# Mutating a nanobody against a bacterial DUF86 domain-containing protein

Target, a bacterial DUF86 domain-containing protein (possibly just one domain): MSKRNTKVLLNDIIFSIENIFSYTKNYDFLAFKNDRKTVDAVIRNLEIIGEASNKISADIKNDSEHIPWKQTV

Starting nanobody, numbered sequentially like the target: EVQLVESGGGLVQPGGSLRLSCAASGSTFIALYQAWYRQAPGKGRELVAGIIDDDDIRYADSVKGRFTISRDNAKNTLYLQMNSLRPEDTAVYYCAFLVILESDGRLYLYWGQGTLVTVSS

Predicted starting complex, target first:
Amino acid sequence: MSKRNTKVLLNDIIFSIENIFSYTKNYDFLAFKNDRKTVDAVIRNLEIIGEASNKISADIKNDSEHIPWKQTV
Amino acid sequence: EVQLVESGGGLVQPGGSLRLSCAASGSTFIALYQAWYRQAPGKGRELVAGIIDDDDIRYADSVKGRFTISRDNAKNTLYLQMNSLRPEDTAVYYCAFLVILESDGRLYLYWGQGTLVTVSS
Repeated sequence: MSKRNTKVLLNDIIFSIENIFSYTKNYDFLAFKNDRKTVDAVIRNLEIIGEASNKISADIKNDSEHIPWKQTV
Repeated sequence: EVQLVESGGGLVQPGGSLRLSCAASGSTFIALYQAWYRQAPGKGRELVAGIIDDDDIRYADSVKGRFTISRDNAKNTLYLQMNSLRPEDTAVYYCAFLVILESDGRLYLYWGQGTLVTVSS
């Protein structure tokens, strides 16, 4: 697994989570729904999270064929 | 189906200390990011401290030098030691784990229920 690529993707996810929280901090659902610019910004960040998550999952899947999973709990 | 349970919140005077715990249970996973967030009334949820991978620890500027995040991987437990508490630290504190589940190899973000920290005279 490329540790550098995974960390970059994690940072994208984390940054996008922080953006969503920042954009929505003063909203109830109705106010949020009615602010098209903010809705579009949140959707873009959700797309970034989804894309980065898919890339990490693909990288992990390739690596797990060589390394057995361990019980964690 | 990972469950996160926070504990350690409560009422404390300014200058006091609290230690929060977040215990993970359920499905087998690998944690990629473990963090504490907080949300004060009327405000958005904000990062307090996070551990990325094994060695990248980040703090909000407002808590640097006062709060320490740590974890015990053997117990799947995340901690937040909060010292020199101030009234502005009053919030519900949430732990969050970004994990990969062994069952399907996919990423999931899990949140705890929150634990209330009140700093008041």

All structures and effects here are computed, not measured, with each outcome drawn from a comparison of predicted interfaces.

## I52V/D56P

With I52V/D56P, the modelled interface deteriorates. In the starting binder's CDR2, Ile52 rests against target Ile14, while Asp56 forms a salt bridge with target Lys7. Valine shortens the first side chain, and proline removes the charge and restricts the backbone. The variant has no reliable placement on the target, and either mutation could be responsible.

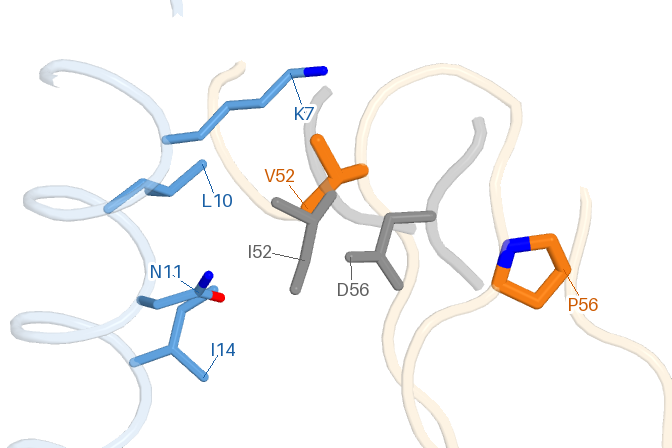
I52V/D56P near target Lys7, Leu10, Asn11 and Ile14, with old side chains gray, new ones orange and target residues blue. These views use one predicted model apiece and draw its polar contacts as dashes; the text counts only contacts that most of the models share.

## I30Y/E102K

The predicted effect of I30Y/E102K is strongly positive. In CDR1, Ile30 touches only target Trp69, whereas Tyr30 spreads across Ile67, Pro68 and Trp69, a nonpolar loop surface suited to a broad ring. CDR3 position 102 reverses its charge but stays against Trp69, and binder Leu98 loses contact with target Ile13. The wider packing is a plausible explanation, although neither mutation is tested alone. This variant becomes the parent sequence.

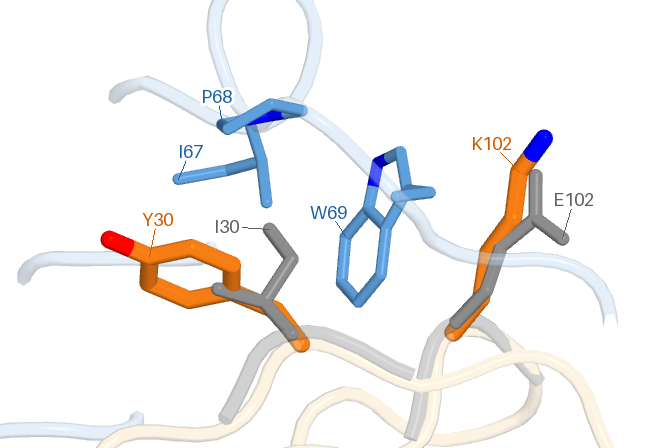
I30Y/E102K beside target Ile67, Pro68 and Trp69.

## I100W

I100W makes the modelled interface deteriorate sharply, and it is discarded. Ile100 in CDR3 nestles against target Ile60 and Trp69, but with tryptophan there, no dependable complex emerges. Both residues are hydrophobic, so the likely problem is shape: a rigid indole may not fit where a compact, branched side chain does.

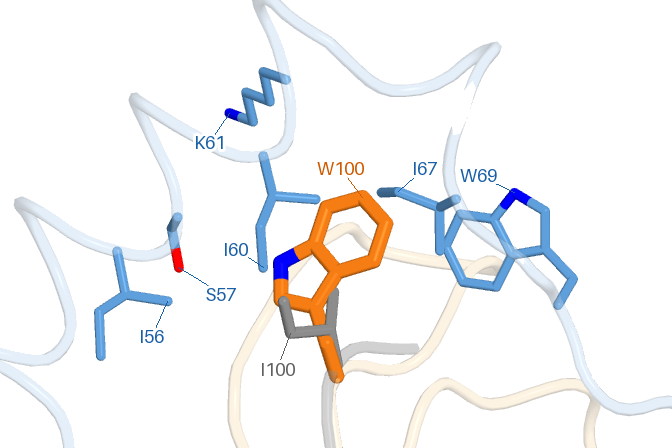
I100W among target Ile56, Ile60, Ile67 and Trp69.

## K102M

For K102M, the predicted effect is neutral. Methionine lies against target Trp69 just as lysine does. This suggests that the contact comes from the long, flexible chain and needs no positive charge at its tip. The parent sequence keeps Lys102.

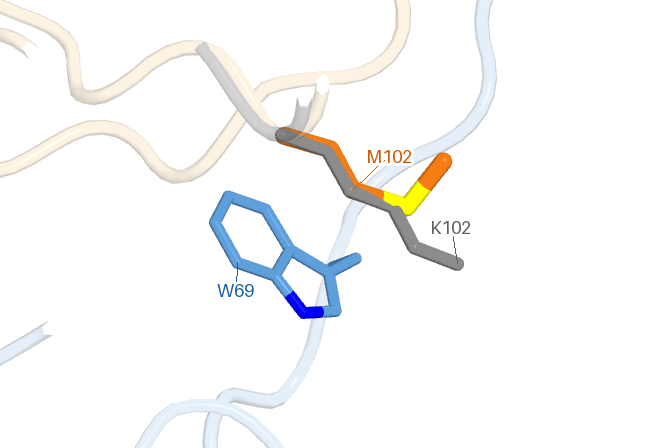
K102M next to target Trp69.

## I52H

I52H has a strongly negative predicted effect. In the parent sequence, Ile52 covers target Leu10 and Ile14, while the histidine variant cannot be docked with confidence. The small, polar imidazole is probably a poor partner for these greasy helix residues, and the mutation is dropped.

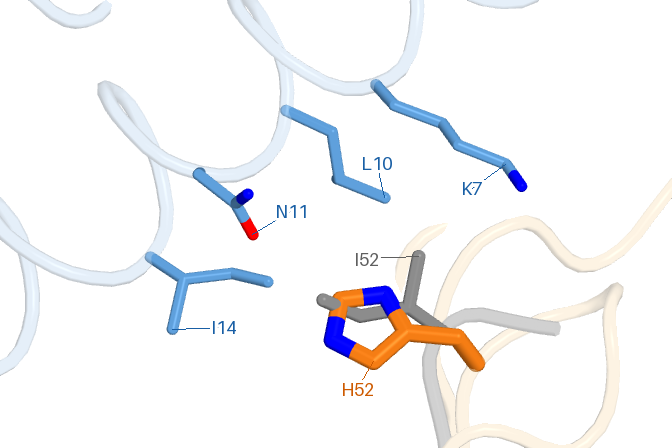
I52H facing target Lys7, Leu10, Asn11 and Ile14.

## Y30R/I52T

The modelled interface deteriorates under Y30R/I52T. Arg30 makes no consistent contact in place of tyrosine's packing on target Ile67, Pro68 and Trp69. Thr52 still touches target Leu10 but no longer reaches Ile14. Elsewhere, the salt bridge to target Lys7 passes from binder Asp53 to Asp54, and framework Gly44 gains a backbone hydrogen bond to target Lys25.

Both mutations give up nonpolar contact, so both may contribute. The parent sequence is unchanged.

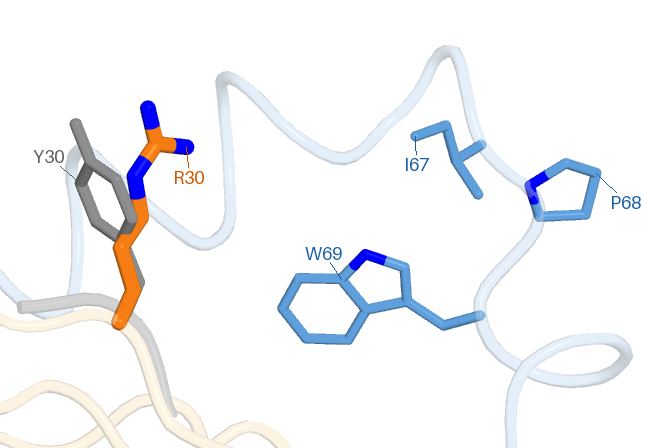
Y30R beside target Ile67, Pro68 and Trp69.

## I52Y

I52Y improves the modelled interface. Tyrosine preserves isoleucine's contacts with target Leu10 and Ile14, extends to Lys7 and Asn11, and hydrogen-bonds to Asn11. A large ring with a polar tip appears to suit this mixed helix face.

The neighbors adjust too. Binder Arg58 gives up its own hydrogen bond to Asn11, instead lying against target Phe15 and forming a salt bridge with Glu18. Binder Asp54 replaces Asp53 as a partner of target Lys7. Tyr52 is carried forward.

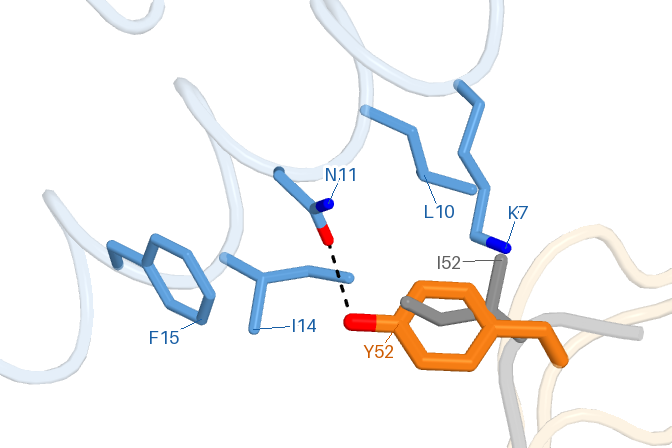
I52Y with target Lys7, Leu10, Asn11, Ile14 and Phe15.

## Y52L/L101W

The predicted effect of Y52L/L101W is negative, so neither mutation is kept. Leu52 still touches target Lys7, Leu10 and Ile14, but has no hydroxyl to offer Asn11. Binder Arg58 leaves target Phe15 and Glu18 and ends up near the like charge of Lys7. In CDR3, position 101 only grazes target Trp69 as either leucine or tryptophan. The disrupted polar network around position 52 therefore seems the likelier cause.

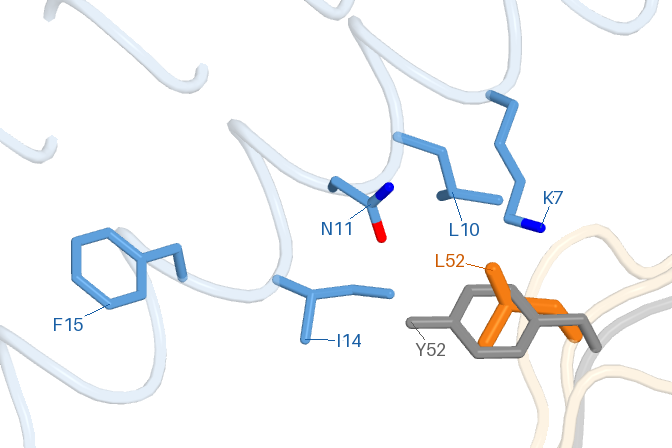
Y52L with target Lys7, Leu10, Asn11, Ile14 and Phe15.

## D54Q/R106S

With D54Q/R106S, the modelled interface deteriorates badly, and no trustworthy arrangement of the partners remains. Neutral glutamine cannot reproduce the salt bridge from CDR2 Asp54 to target Lys7. Arg106 in CDR3 merely brushes target Ser57, though it might matter for the shape of its own loop. The two effects cannot be separated, and the parent sequence stands.

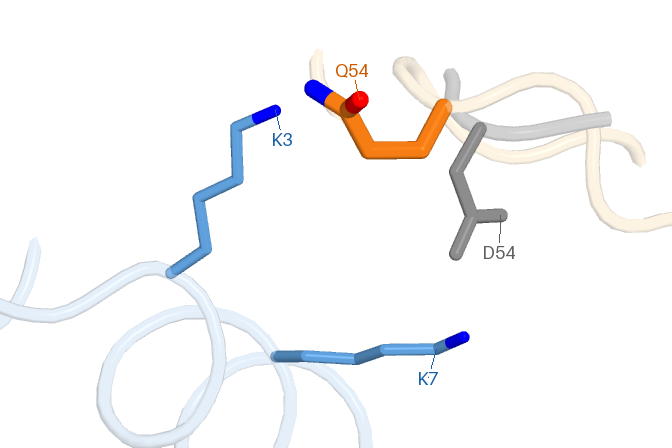
D54Q near target Lys3 and Lys7.

## Y33M

Y33M is strongly negative in its predicted effect and is set aside. Tyr33 in CDR1 presses against target Ile14, whereas the methionine variant finds no convincing position on the target. Hydrophobicity alone seems insufficient here. The rigid ring may provide a shelf for Ile14, or support nearby binder residues, in a way that a flexible chain cannot.

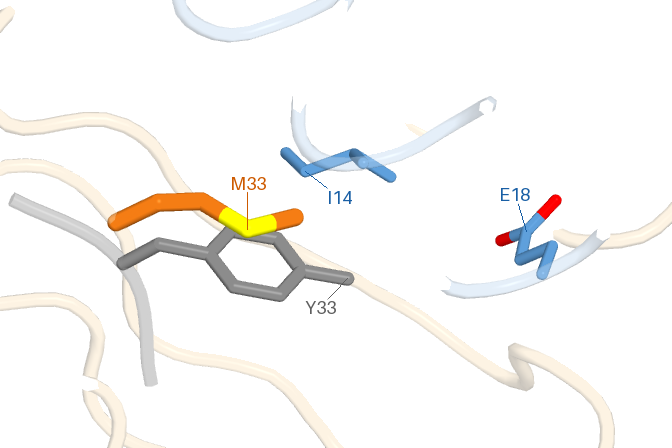
Y33M near target Ile14 and Glu18.

## G105Y

The modelled interface improves with G105Y. In the parent sequence, Gly105 of CDR3 only skims target Ser57 and Ile60. Tyrosine reaches Lys61, Ser64 and Trp69, hydrogen-bonds to Ser64, and makes a backbone hydrogen bond to Ser57. Nearby, binder Leu107 gains contact with target Ile56. The ring apparently fills open space where the target helix ends, and Tyr105 joins the parent sequence.

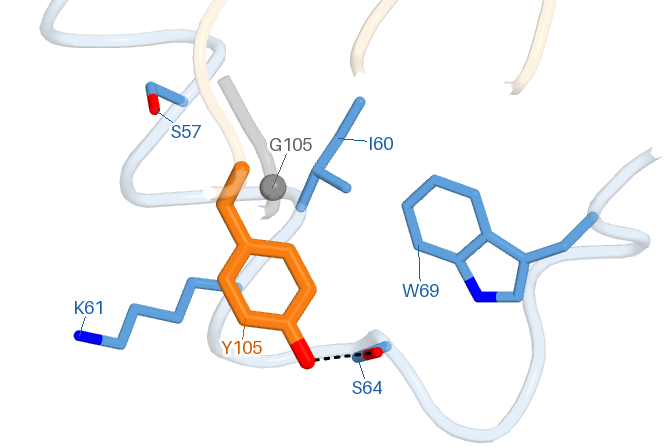
G105Y with target Ser57, Ile60, Lys61, Ser64 and Trp69.

## Y30V

Y30V leaves the modelled interface essentially level. Valine retains the contacts with target Ile67, Pro68 and Trp69 and adds Met1. Binder Asp53 gains a hydrogen bond to target Ser2, while binder Leu107 slips off target Ile56. In this background, a small hydrophobic residue seems to cover the loop about as well as a ring. Tyr30 stays.

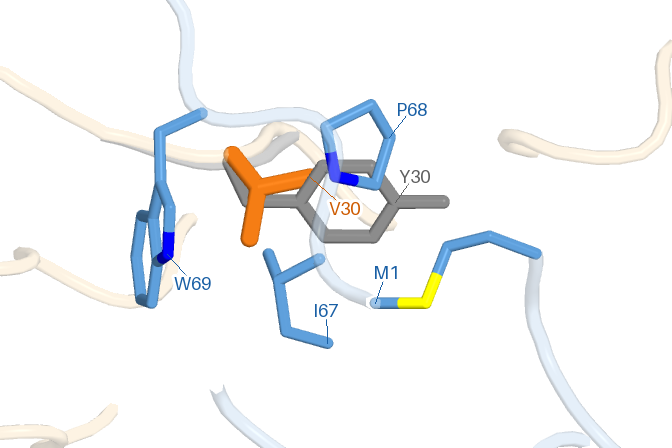
Y30V with target Met1, Ile67, Pro68 and Trp69.

## L32F/D54W

L32F/D54W has a positive predicted effect. In CDR1, Leu32 touches only target Leu10, but Phe32 also reaches Ile56 and Ile60, linking hydrophobic residues on separate helices. Trp54 exchanges aspartate's salt bridge for packing against target Met1, Ser2, Lys7 and Leu10. Binder Tyr30 and Asp53 also gain hydrogen bonds to the backbone of the target's N-terminus.

In return, binder Tyr52 loses contact with target Lys7 and Leu10, and binder Asp56 loses its salt bridge to Lys7. The added packing seems to outweigh these losses, although each ring's share is unknown. Both mutations enter the parent sequence.

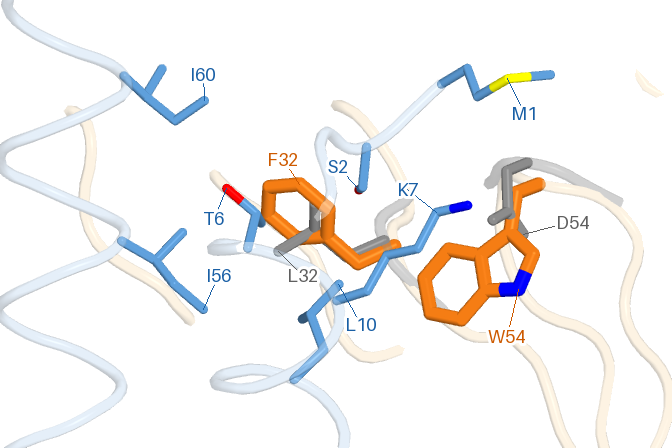
L32F/D54W with target Met1, Ser2, Lys7, Leu10, Ile56 and Ile60.

## G26R

G26R makes no appreciable difference to the modelled interface and is not adopted. This CDR1 position hydrogen-bonds to target Thr72 through its backbone, which arginine does as well as glycine. Binder Ser25 adds a similar bond, but the new side chain finds no partner of its own.

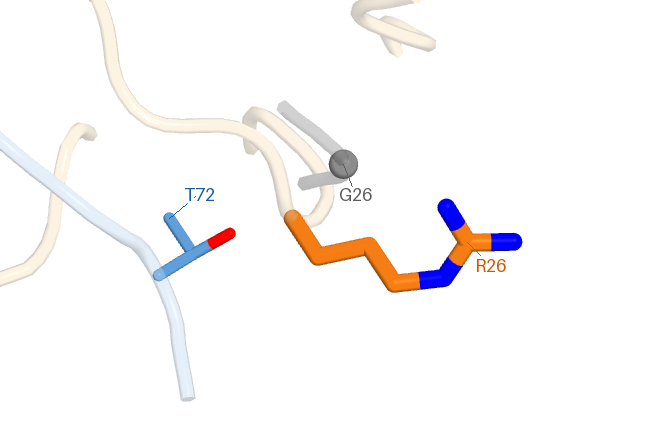
G26R next to target Thr72.

## Y30I/Y52T

The predicted effect of Y30I/Y52T is heavily negative. Ile30 still covers target Ile67, Pro68 and Trp69 but loses the hydrogen bond to the Met1 backbone. Thr52 gives up target Asn11 and scarcely reaches Ile14. Binder Phe32 also leaves target Ile56, and binder Asp53 loosens its hold on the target's N-terminus.

Since valine is tolerated at position 30 in an earlier background, shortening position 52 is the stronger suspect, though it is not isolated here. The parent sequence keeps both tyrosines.

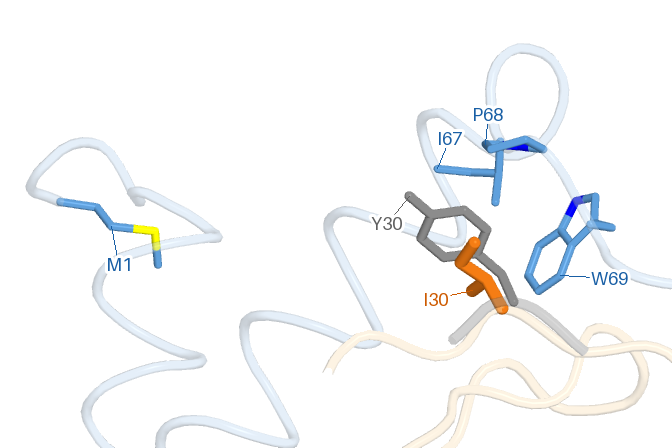
Y30I with target Met1, Ile67, Pro68 and Trp69.

## Y30L/D53Y

Y30L/D53Y causes the modelled interface to deteriorate and is not retained. Leu30 keeps target Ile67 and Trp69 but loses Pro68 and the hydrogen bond to Met1. In CDR2, Tyr53 lies against target Leu10, abandoning aspartate's contact with Met1 and its hydrogen bonds to Ser2. Binder Trp54 loses Met1 and Ser2 as well. The new hydrophobic contact probably cannot make up for releasing the target's N-terminus.

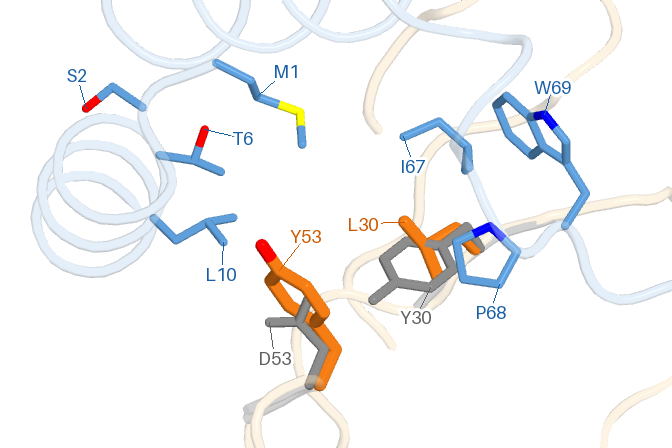
Y30L/D53Y with target Met1, Ser2, Leu10, Ile67, Pro68 and Trp69.

## S27Q/L107F

For S27Q/L107F, the predicted effect is negative. CDR1 position 27 stays peripheral, with serine grazing target Thr72 and glutamine grazing Lys70 too. In CDR3, Phe107 keeps leucine's contacts with target Ser53 and Ile56, loses Ser57, and gains Leu10 and Ile13. Farther away, binder Asp53 stops packing against target Ser2, and binder Trp54 against target Met1. The larger ring may nudge the binder out of position, but the contacts give no clear explanation. The parent sequence remains as it is.

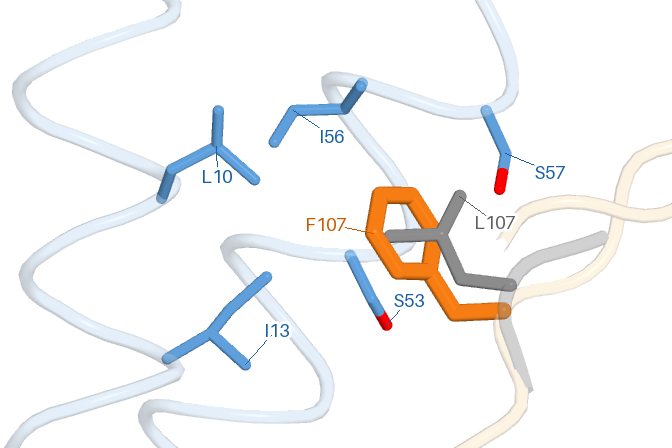
L107F among target Leu10, Ile13, Ser53, Ile56 and Ser57.

## S27Y/K102M

With S27Y/K102M, the modelled interface is about unchanged. Tyr27 trades a glancing contact with target Thr72 for an equally faint one with Lys70. Met102 again matches lysine's packing against target Trp69. Neither side chain appears to add anything, and neither is carried forward.

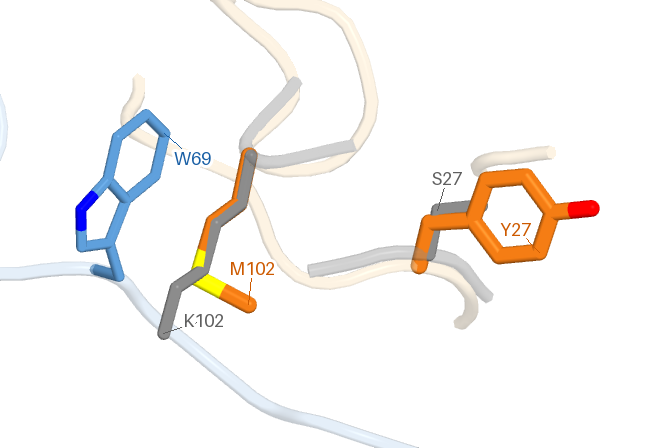
S27Y/K102M, with target Trp69 drawn.

## The resulting nanobody and its target

The best design overall carries I30Y/L32F/I52Y/D54W/E102K/G105Y. Its modelled interface is greatly improved over the starting one and is predicted with confidence.

Final sequence: EVQLVESGGGLVQPGGSLRLSCAASGSTFYAFYQAWYRQAPGKGRELVAGIYDWDDIRYADSVKGRFTISRDNAKNTLYLQMNSLRPEDTAVYYCAFLVILKSDYRLYLYWGQGTLVTVSS

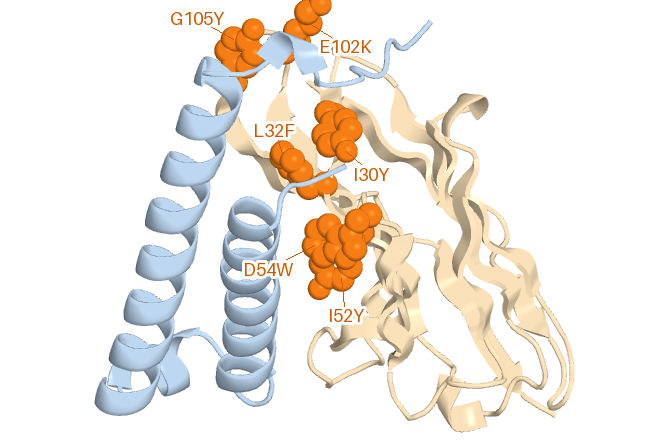
The whole final complex, with the target pale blue, the binder pale orange and side chains that differ from the start as orange spheres.

The predictions favor aromatic side chains along the target's first helix. Binder Tyr33 and Tyr52 cover target Ile14, with Tyr52 also hydrogen-bonding to Asn11, while binder Phe32 and Trp54 surround target Leu10. Further along, binder Arg58 pairs with target Glu18, and framework Tyr37, Arg45 and Trp111 meet target Phe21, although these binder positions are never varied.

Around target Trp69, the models favor tyrosine or valine at binder position 30, a compact isoleucine at 100, a long chain such as lysine or methionine at 102, and tyrosine at 105 to reach target Ser64. Binder Asp53 appears suited to hydrogen bonding with target Ser2, and binder Leu107 to packing against target Ile56.

Changing the side chain at binder position 26 or 27 offers no predicted gain. The predictions argue most directly against tryptophan at 100, methionine at 33 and histidine at 52. Less certainly, because these mutations come in pairs, they also disfavor smaller residues at 52, arginine at 30, glutamine at 54, and bulky rings at 53 or 107.